# Side-chain replacements in a minibinder against an Imm8 family immunity protein

The surface this binder covers lies on an Imm8 family immunity protein from Burkholderiales. It combines strands, helices and loops, with aromatic and aliphatic side chains set among acidic and other polar groups. The 65-residue minibinder meets it mainly through its second and third helices. All structures and binding effects described here are computed, not measured.

Target sequence: MKAAVKNITSDIFYLKTYCPDNLRNFSISLRVQIGLDCTLGADDFEIFICTPEWLIDNIYNPYWGRGLLLIREYKLQEVYKNIHELVDGIEGESWQEISTKLSKFFLWEFDDYKYKRCSYVLSKV

Starting binder: VKLNLSEAEIRRIASEAPRSIPLAMRYLRRVYRAFKRVNGRPPTNAEVEALQKLYDKALRERFRQ

The predicted pose of the binder on its target:
């Protein structure tokens, strides 16, 4: 079985006309609908796209990097190309196996509690 | 860009966000919805970018502590 991208959207930007005012300092979250290439179904995944300059300005706590795609500057077609190349290279014997592999790169819609445990560091030690 | 959404509301949303950057940035959807509620329309891309800059600033101030 092979994974396939069904759609890529933003919940807050209209991507067809969006261009950040600073191409080297931006971030966007993308919703990526991924399913089996042979079916119509898809699950929602999320990927956070940003630049190293944005990270330098906005990272104050250690972060393990899951769910993040770094690019040098805003180029949406390069983002789409990289997402498709990653997903098109993922195969498995079931959707569960494929979604587990995808979760190494994307945030899955039900990952919040697992990711919270990895990401929440109690500052009151 | 004039946003017609209070900085206090943006700070309140930032104060509720998880400390993980990808999860904290999901809370921009709450800023987007607050703008829609107050203004009766969705923000434009320019307005979303301005809201995001204020939200990012609020997160930086919170996380710097």
């Amino acid at each position: 079985m092979k994974a396939a991208v069904k759609n890529i959207t933003s919940d807050i930007f209209y991507l067809k006309t969006y261009c950040p005012d600073n191409l080297r300092n931006f971030s966007i979250s993308l919703r990526v609908q991924i399913g089996l290439d042979c079916t119509l179904g898809a699950d929602d995944f999320e990927i956070f796209i940003c630049t190293p300059e944005w990270l330098i300005d906005n990272i104050y706590n250690p972060y393990w990097g899951r769910g993040l795609l770094l690019i040098r500057e805003y180029k949406l077609q390069e983002v789409y190309k990289n997402i498709h190349e990653l997903v098109d290279g993922i195969e498995g014997e079931s959707w569960q196996e494929i979604s587990t592999k995808l979760s190494k790169f994307f945030l899955w819609e039900f990952d919040d509690y697992k990711y919270k445990r990895c990401s929440y560091v109690l500052s009151k030690v | 860009v004039k946003l017609n959404l209070s900085e206090a509301e943006i700070r309140r949303i930032a104060s509720e966000a998880p400390r993980s950057i990808p999860l904290a940035m999901r809370y921009l959807r709450r800023v987007y919805r607050a703008f829609k509620r107050v203004n009766g329309r969705p923000p434009t891309n320019a307005e979303v970018e301005a809201l995001q800059k204020l939200y990012d600033k609020a997160l930086r101030e919170r996380f710097r502590q």

Each trial makes one replacement in the parent sequence, meaning the best design so far, and is judged against that parent.

## Arg26Asn

In a word, the prediction for Arg26Asn is worse, and by a wide margin. In the binder's second helix, Arg26 lies against target Glu46 and forms a salt bridge with it. The variant cannot be placed confidently on the target, plausibly because asparagine lacks both the reach and the charge for that pairing.

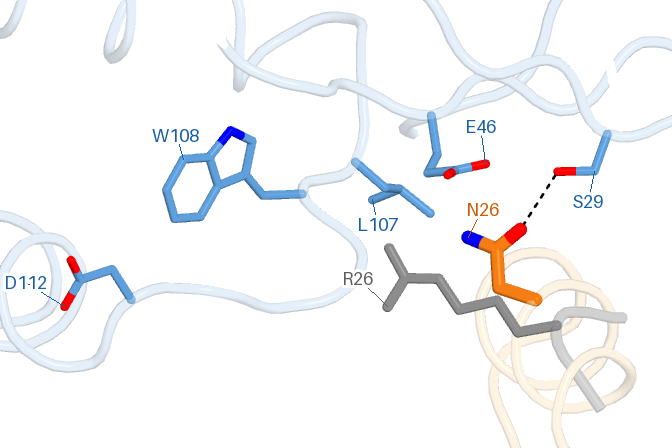
Arg26Asn near target Ser29, Glu46 and Leu107, with the old side chain in gray, the new one in orange and target residues in blue. Throughout, dashed lines are the polar contacts of just the one model drawn; the description keeps to bonds found in a majority of the models.

## Asp56Tyr

If the binder is given Asp56Tyr, it is expected to bind far worse. Asp56, in the third helix, hydrogen-bonds to target Trp54. No reliable binding arrangement emerges with tyrosine, whose ring may be too large for a site that suits a compact acceptor.

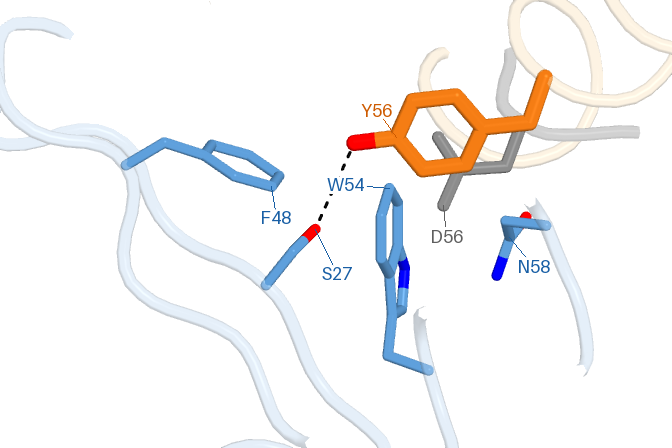
Asp56Tyr with target Ser27, Phe48, Trp54 and Asn58.

## Tyr32Ile

Variant Tyr32Ile, modelled against the target, shows a loss in affinity. Both side chains touch target Ile12 from the second helix, so the contacts do not explain the difference. The flat ring may simply cover Ile12 better.

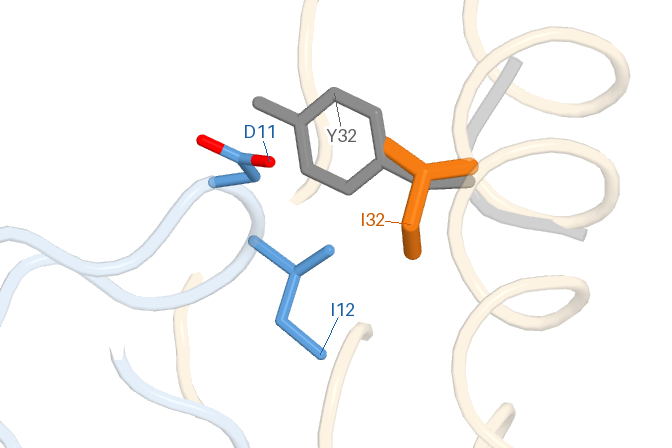
Tyr32Ile beside target Asp11 and Ile12.

## Asn45Met

Relative to the parent sequence, Asn45Met sharply reduces predicted binding. Asn45, in the third helix, rests against target Phe13, Tyr14 and Tyr18, and hydrogen-bonds to Thr17 and the Tyr14 backbone. The variant's placement is uncertain, perhaps because methionine cannot reproduce the amide's bonds.

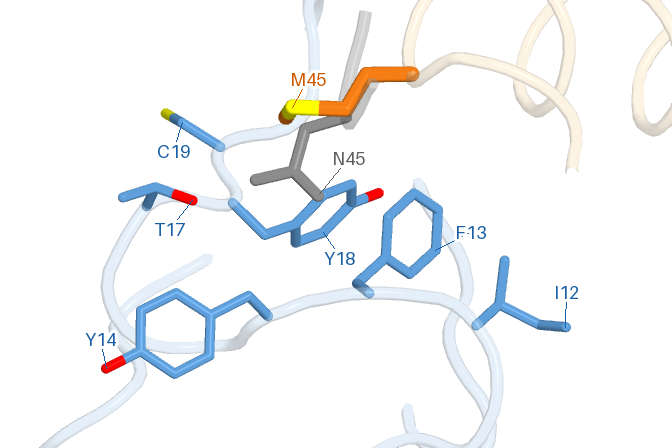
Asn45Met among target Phe13, Tyr14, Thr17 and Tyr18.

## Leu28Tyr

The computed verdict on Leu28Tyr is short: much worse. Leu28 makes a nonpolar contact with target Ile12 from the second helix. Tyrosine yields no trustworthy complex, which suggests there is little room for a longer, rigid side chain.

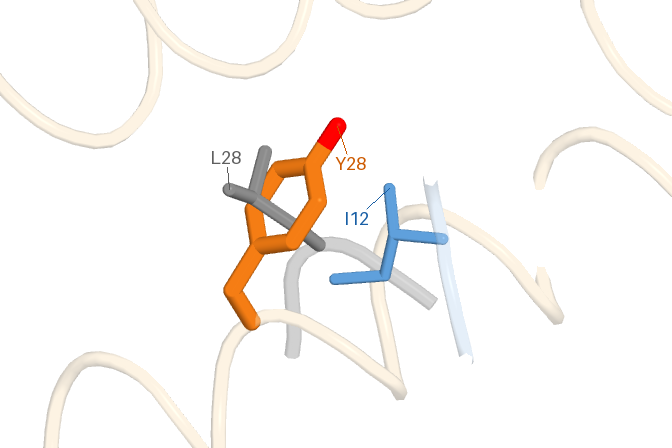
Leu28Tyr next to target Ile12.

## Glu49Pro

With Glu49Pro, the binder is predicted to hold the target far less well. Glu49 contacts target Pro20 and Asp21 and hydrogen-bonds to the Asp21 backbone, despite the neighboring negative charges. The variant has no dependable bound structure. Proline lacks a backbone amide hydrogen and probably disturbs the third helix here.

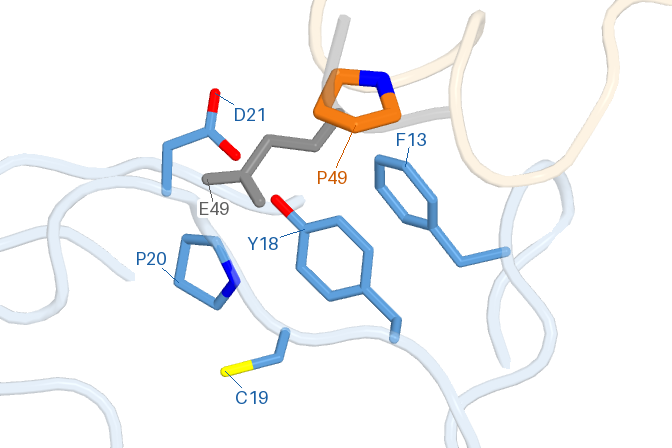
Glu49Pro with target Phe13, Pro20 and Asp21.

## Met25Tyr

Variant Met25Tyr shows a large loss in computed affinity. Met25, in the second helix, lies against the rings of target Phe48 and Trp54. How the variant would sit is unresolved, but a stiff tyrosine may not fit where flexible methionine does.

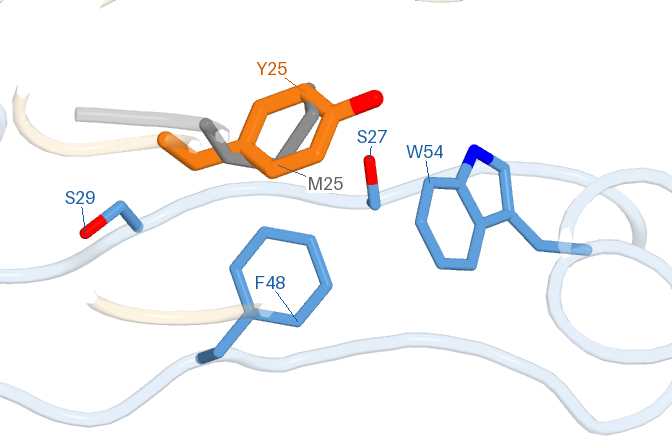
Met25Tyr facing target Phe48 and Trp54.

## Arg60Leu

What Arg60Leu does to predicted binding is reduce it greatly. From the third helix, Arg60 runs along target Asn58 and Tyr60 and hydrogen-bonds to Asn58. Leucine is shorter and has no side-chain donor, which may be why no convincing complex results.

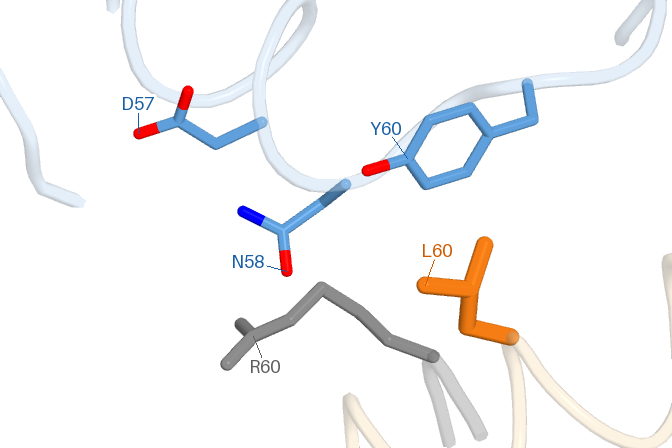
Arg60Leu near target Asp57, Asn58 and Tyr60.

## Val48Thr

Summed up in a word, the prediction for Val48Thr is better. Val48, in the third helix, touches target Ile12 and Phe13. Threonine keeps those contacts and adds a hydrogen bond to the Ile12 backbone, while binder Glu49 gains contact with Phe13. The benefit plausibly comes from adding a hydroxyl with almost no change in shape. Thr48 enters the parent sequence.

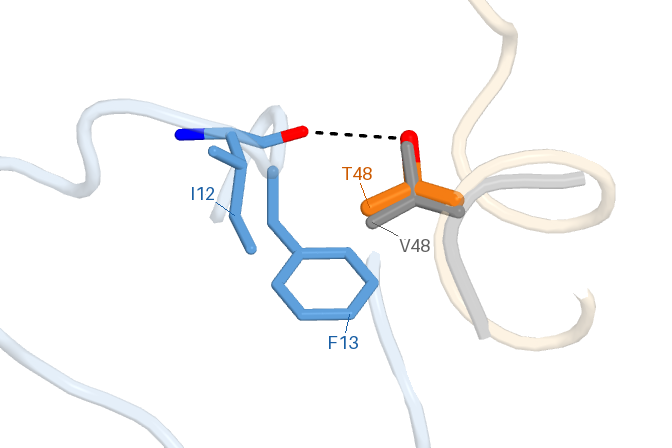
Val48Thr beside target Ile12 and Phe13.

## Met25Gln

Given Met25Gln, the binder is expected to bind about as well as before. Glutamine maintains the contacts with target Phe48 and Trp54. Set beside the tyrosine result, this suggests that a flexible chain of methionine's size matters more than strict hydrophobicity. The parent sequence keeps Met25.

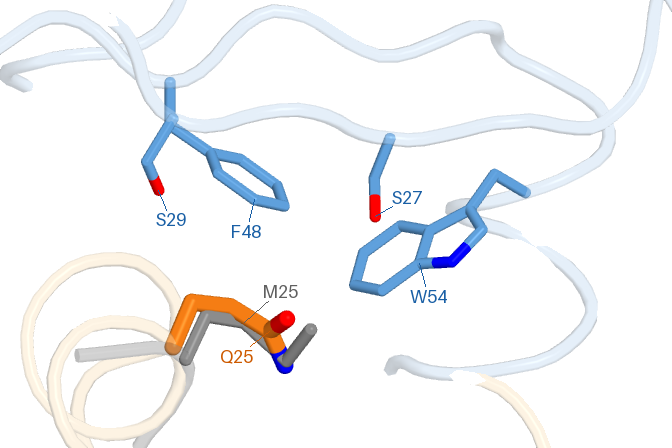
Met25Gln with target Ser27, Ser29, Phe48 and Trp54.

## Lys57Arg

Variant Lys57Arg, modelled against the target, shows essentially no change in affinity. Neither side chain makes a lasting target contact from this third-helix position, and the charge is conserved. Lys57 stays.

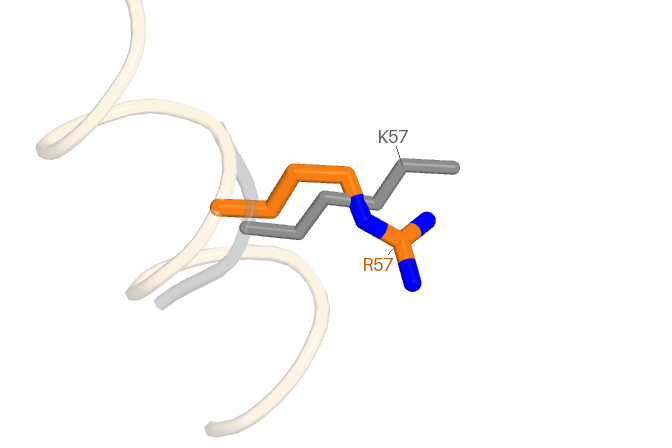
Lys57Arg, with no target residue close enough to be drawn.

## Glu49Leu

Relative to the parent sequence, Glu49Leu improves predicted binding. In this parent, Glu49 touches target Phe13, Tyr18, Pro20 and Asp21, with hydrogen bonds to Tyr18 and the Asp21 backbone. Leucine retains only the Phe13 contact, and binder Asn45 also loses touch with Tyr18.

Relief of repulsion from Asp21 may outweigh these losses. Proline also removes the charge, but leucine, unlike proline, suits a helix. Leu49 is carried forward with Thr48.

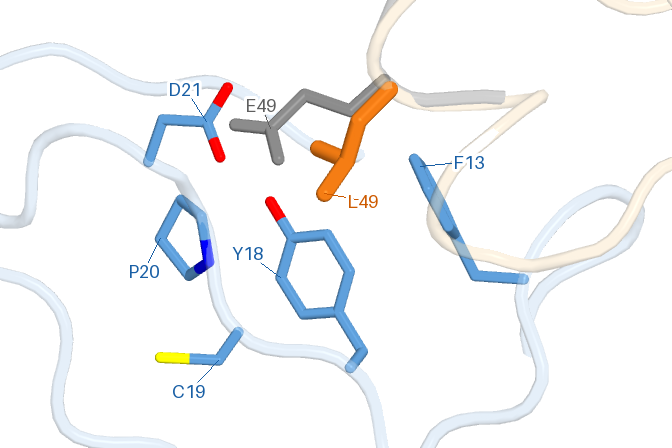
Glu49Leu among target Phe13, Tyr18, Pro20 and Asp21.

## Asn45Val

In brief, Asn45Val is predicted to be far worse. Valine cannot supply the hydrogen bonds that Asn45 makes to target Thr17 and the Tyr14 backbone, and the variant finds no well-defined position. Since methionine fares similarly, the polar amide seems to be what this target loop needs.

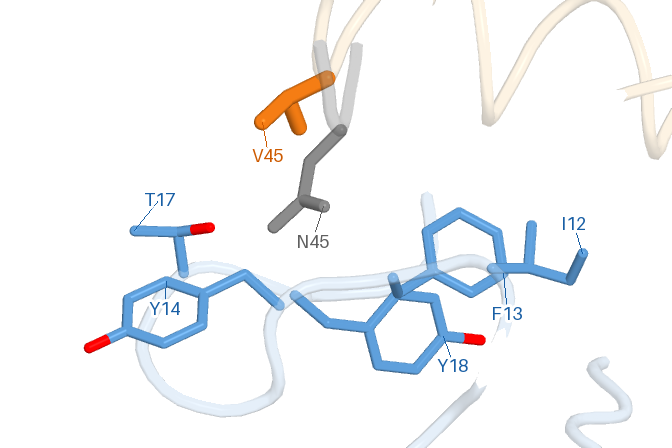
Asn45Val near target Phe13, Tyr14 and Thr17.

## Lys53Met

If the binder carries Lys53Met, it is expected to bind much more weakly. Lys53, in the third helix, lies against target Asp21 and forms a salt bridge with it. Methionine offers a similar shape but gives no reliable complex, pointing to the charge as the likely contribution.

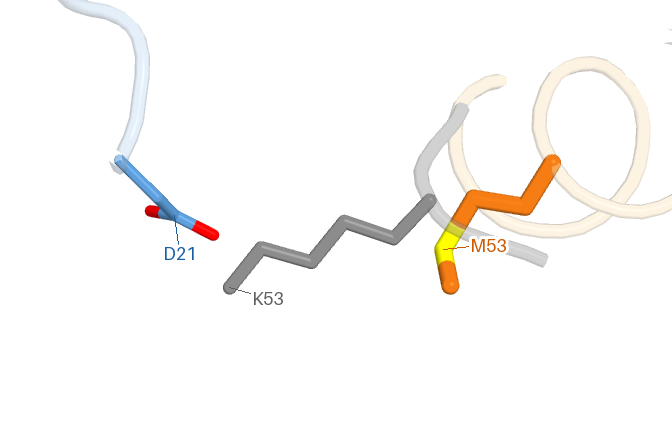
Lys53Met opposite target Asp21.

## Ser20Pro

Variant Ser20Pro shows a gain in computed affinity. Ser20, in the loop leading into the second helix, only grazes target Tyr63, whereas proline settles against it. Proline pairs well with aromatic rings and may also stiffen the loop. Pro20 joins Thr48 and Leu49 in the parent sequence.

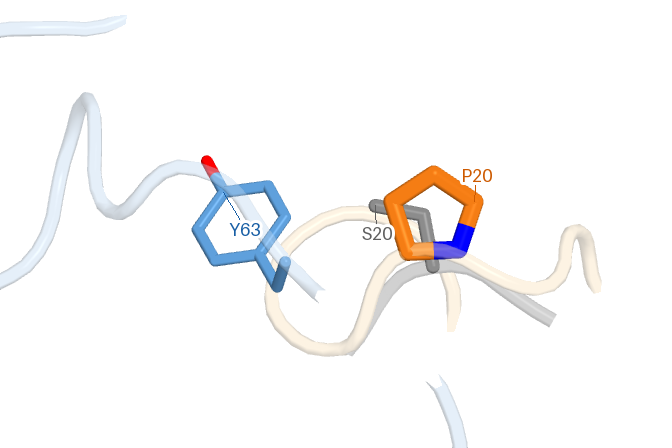
Ser20Pro beside target Tyr63.

## Met25Arg

What Met25Arg does to modelled binding is weaken it severely. Arginine keeps the contact with target Phe48 and adds a hydrogen bond to Ser27, but loses contact with Trp54. Binder Asp56 also loses its hydrogen bond to Trp54. The longer, charged side chain apparently unsettles this aromatic patch, so Met25 remains.

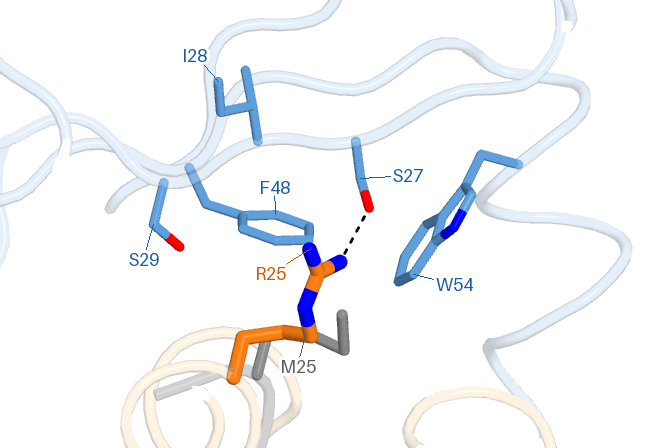
Met25Arg with target Ser27, Phe48 and Trp54.

## Ser20Pro + Val48Thr + Glu49Leu

The best design overall combines these replacements. It is predicted to bind far better than the starting binder, with a confidently modelled interface. The hydrogen bond from Thr48 to the target's Ile12 backbone does not appear in this final model, so that explanation remains tentative.

Final binder: VKLNLSEAEIRRIASEAPRPIPLAMRYLRRVYRAFKRVNGRPPTNAETLALQKLYDKALRERFRQ

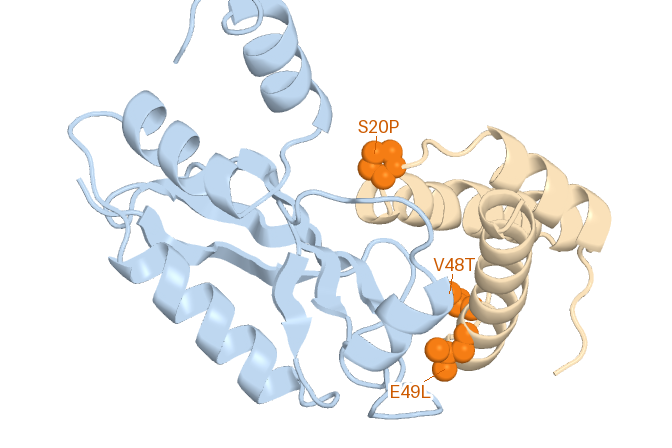
The whole final complex, with the target in pale blue, the binder in pale orange and the side chains of Ser20Pro + Val48Thr + Glu49Leu as orange spheres.

## What this target wants from a binder

The predictions favor positive charges facing the target's acids: binder Arg26 at Glu46, and Lys53 at Asp21. They also favor keeping the hydrogen bonds from binder Asn45 to target Tyr14 and Thr17, from Asp56 to Trp54, and from Arg60 to Asn58.

On the nonpolar patches, fit appears to matter most. Target Phe48 and Trp54 suit a flexible, uncharged methionine or glutamine at binder position 25. Target Ile12 and Phe13 are best served, among the residues tried, by binder Leu28, Tyr32, Thr48 and Leu49, and target Tyr63 by binder Pro20. Binder Ile21, Pro22, Leu23, Arg29, Gln52, Phe63 and Arg64 also touch the target but remain untested.

The computed results argue against tyrosine at binder positions 25, 28 and 56, arginine at 25, proline or a negative charge at 49, and side chains that give up the polar pairings at 26, 45, 53 and 60.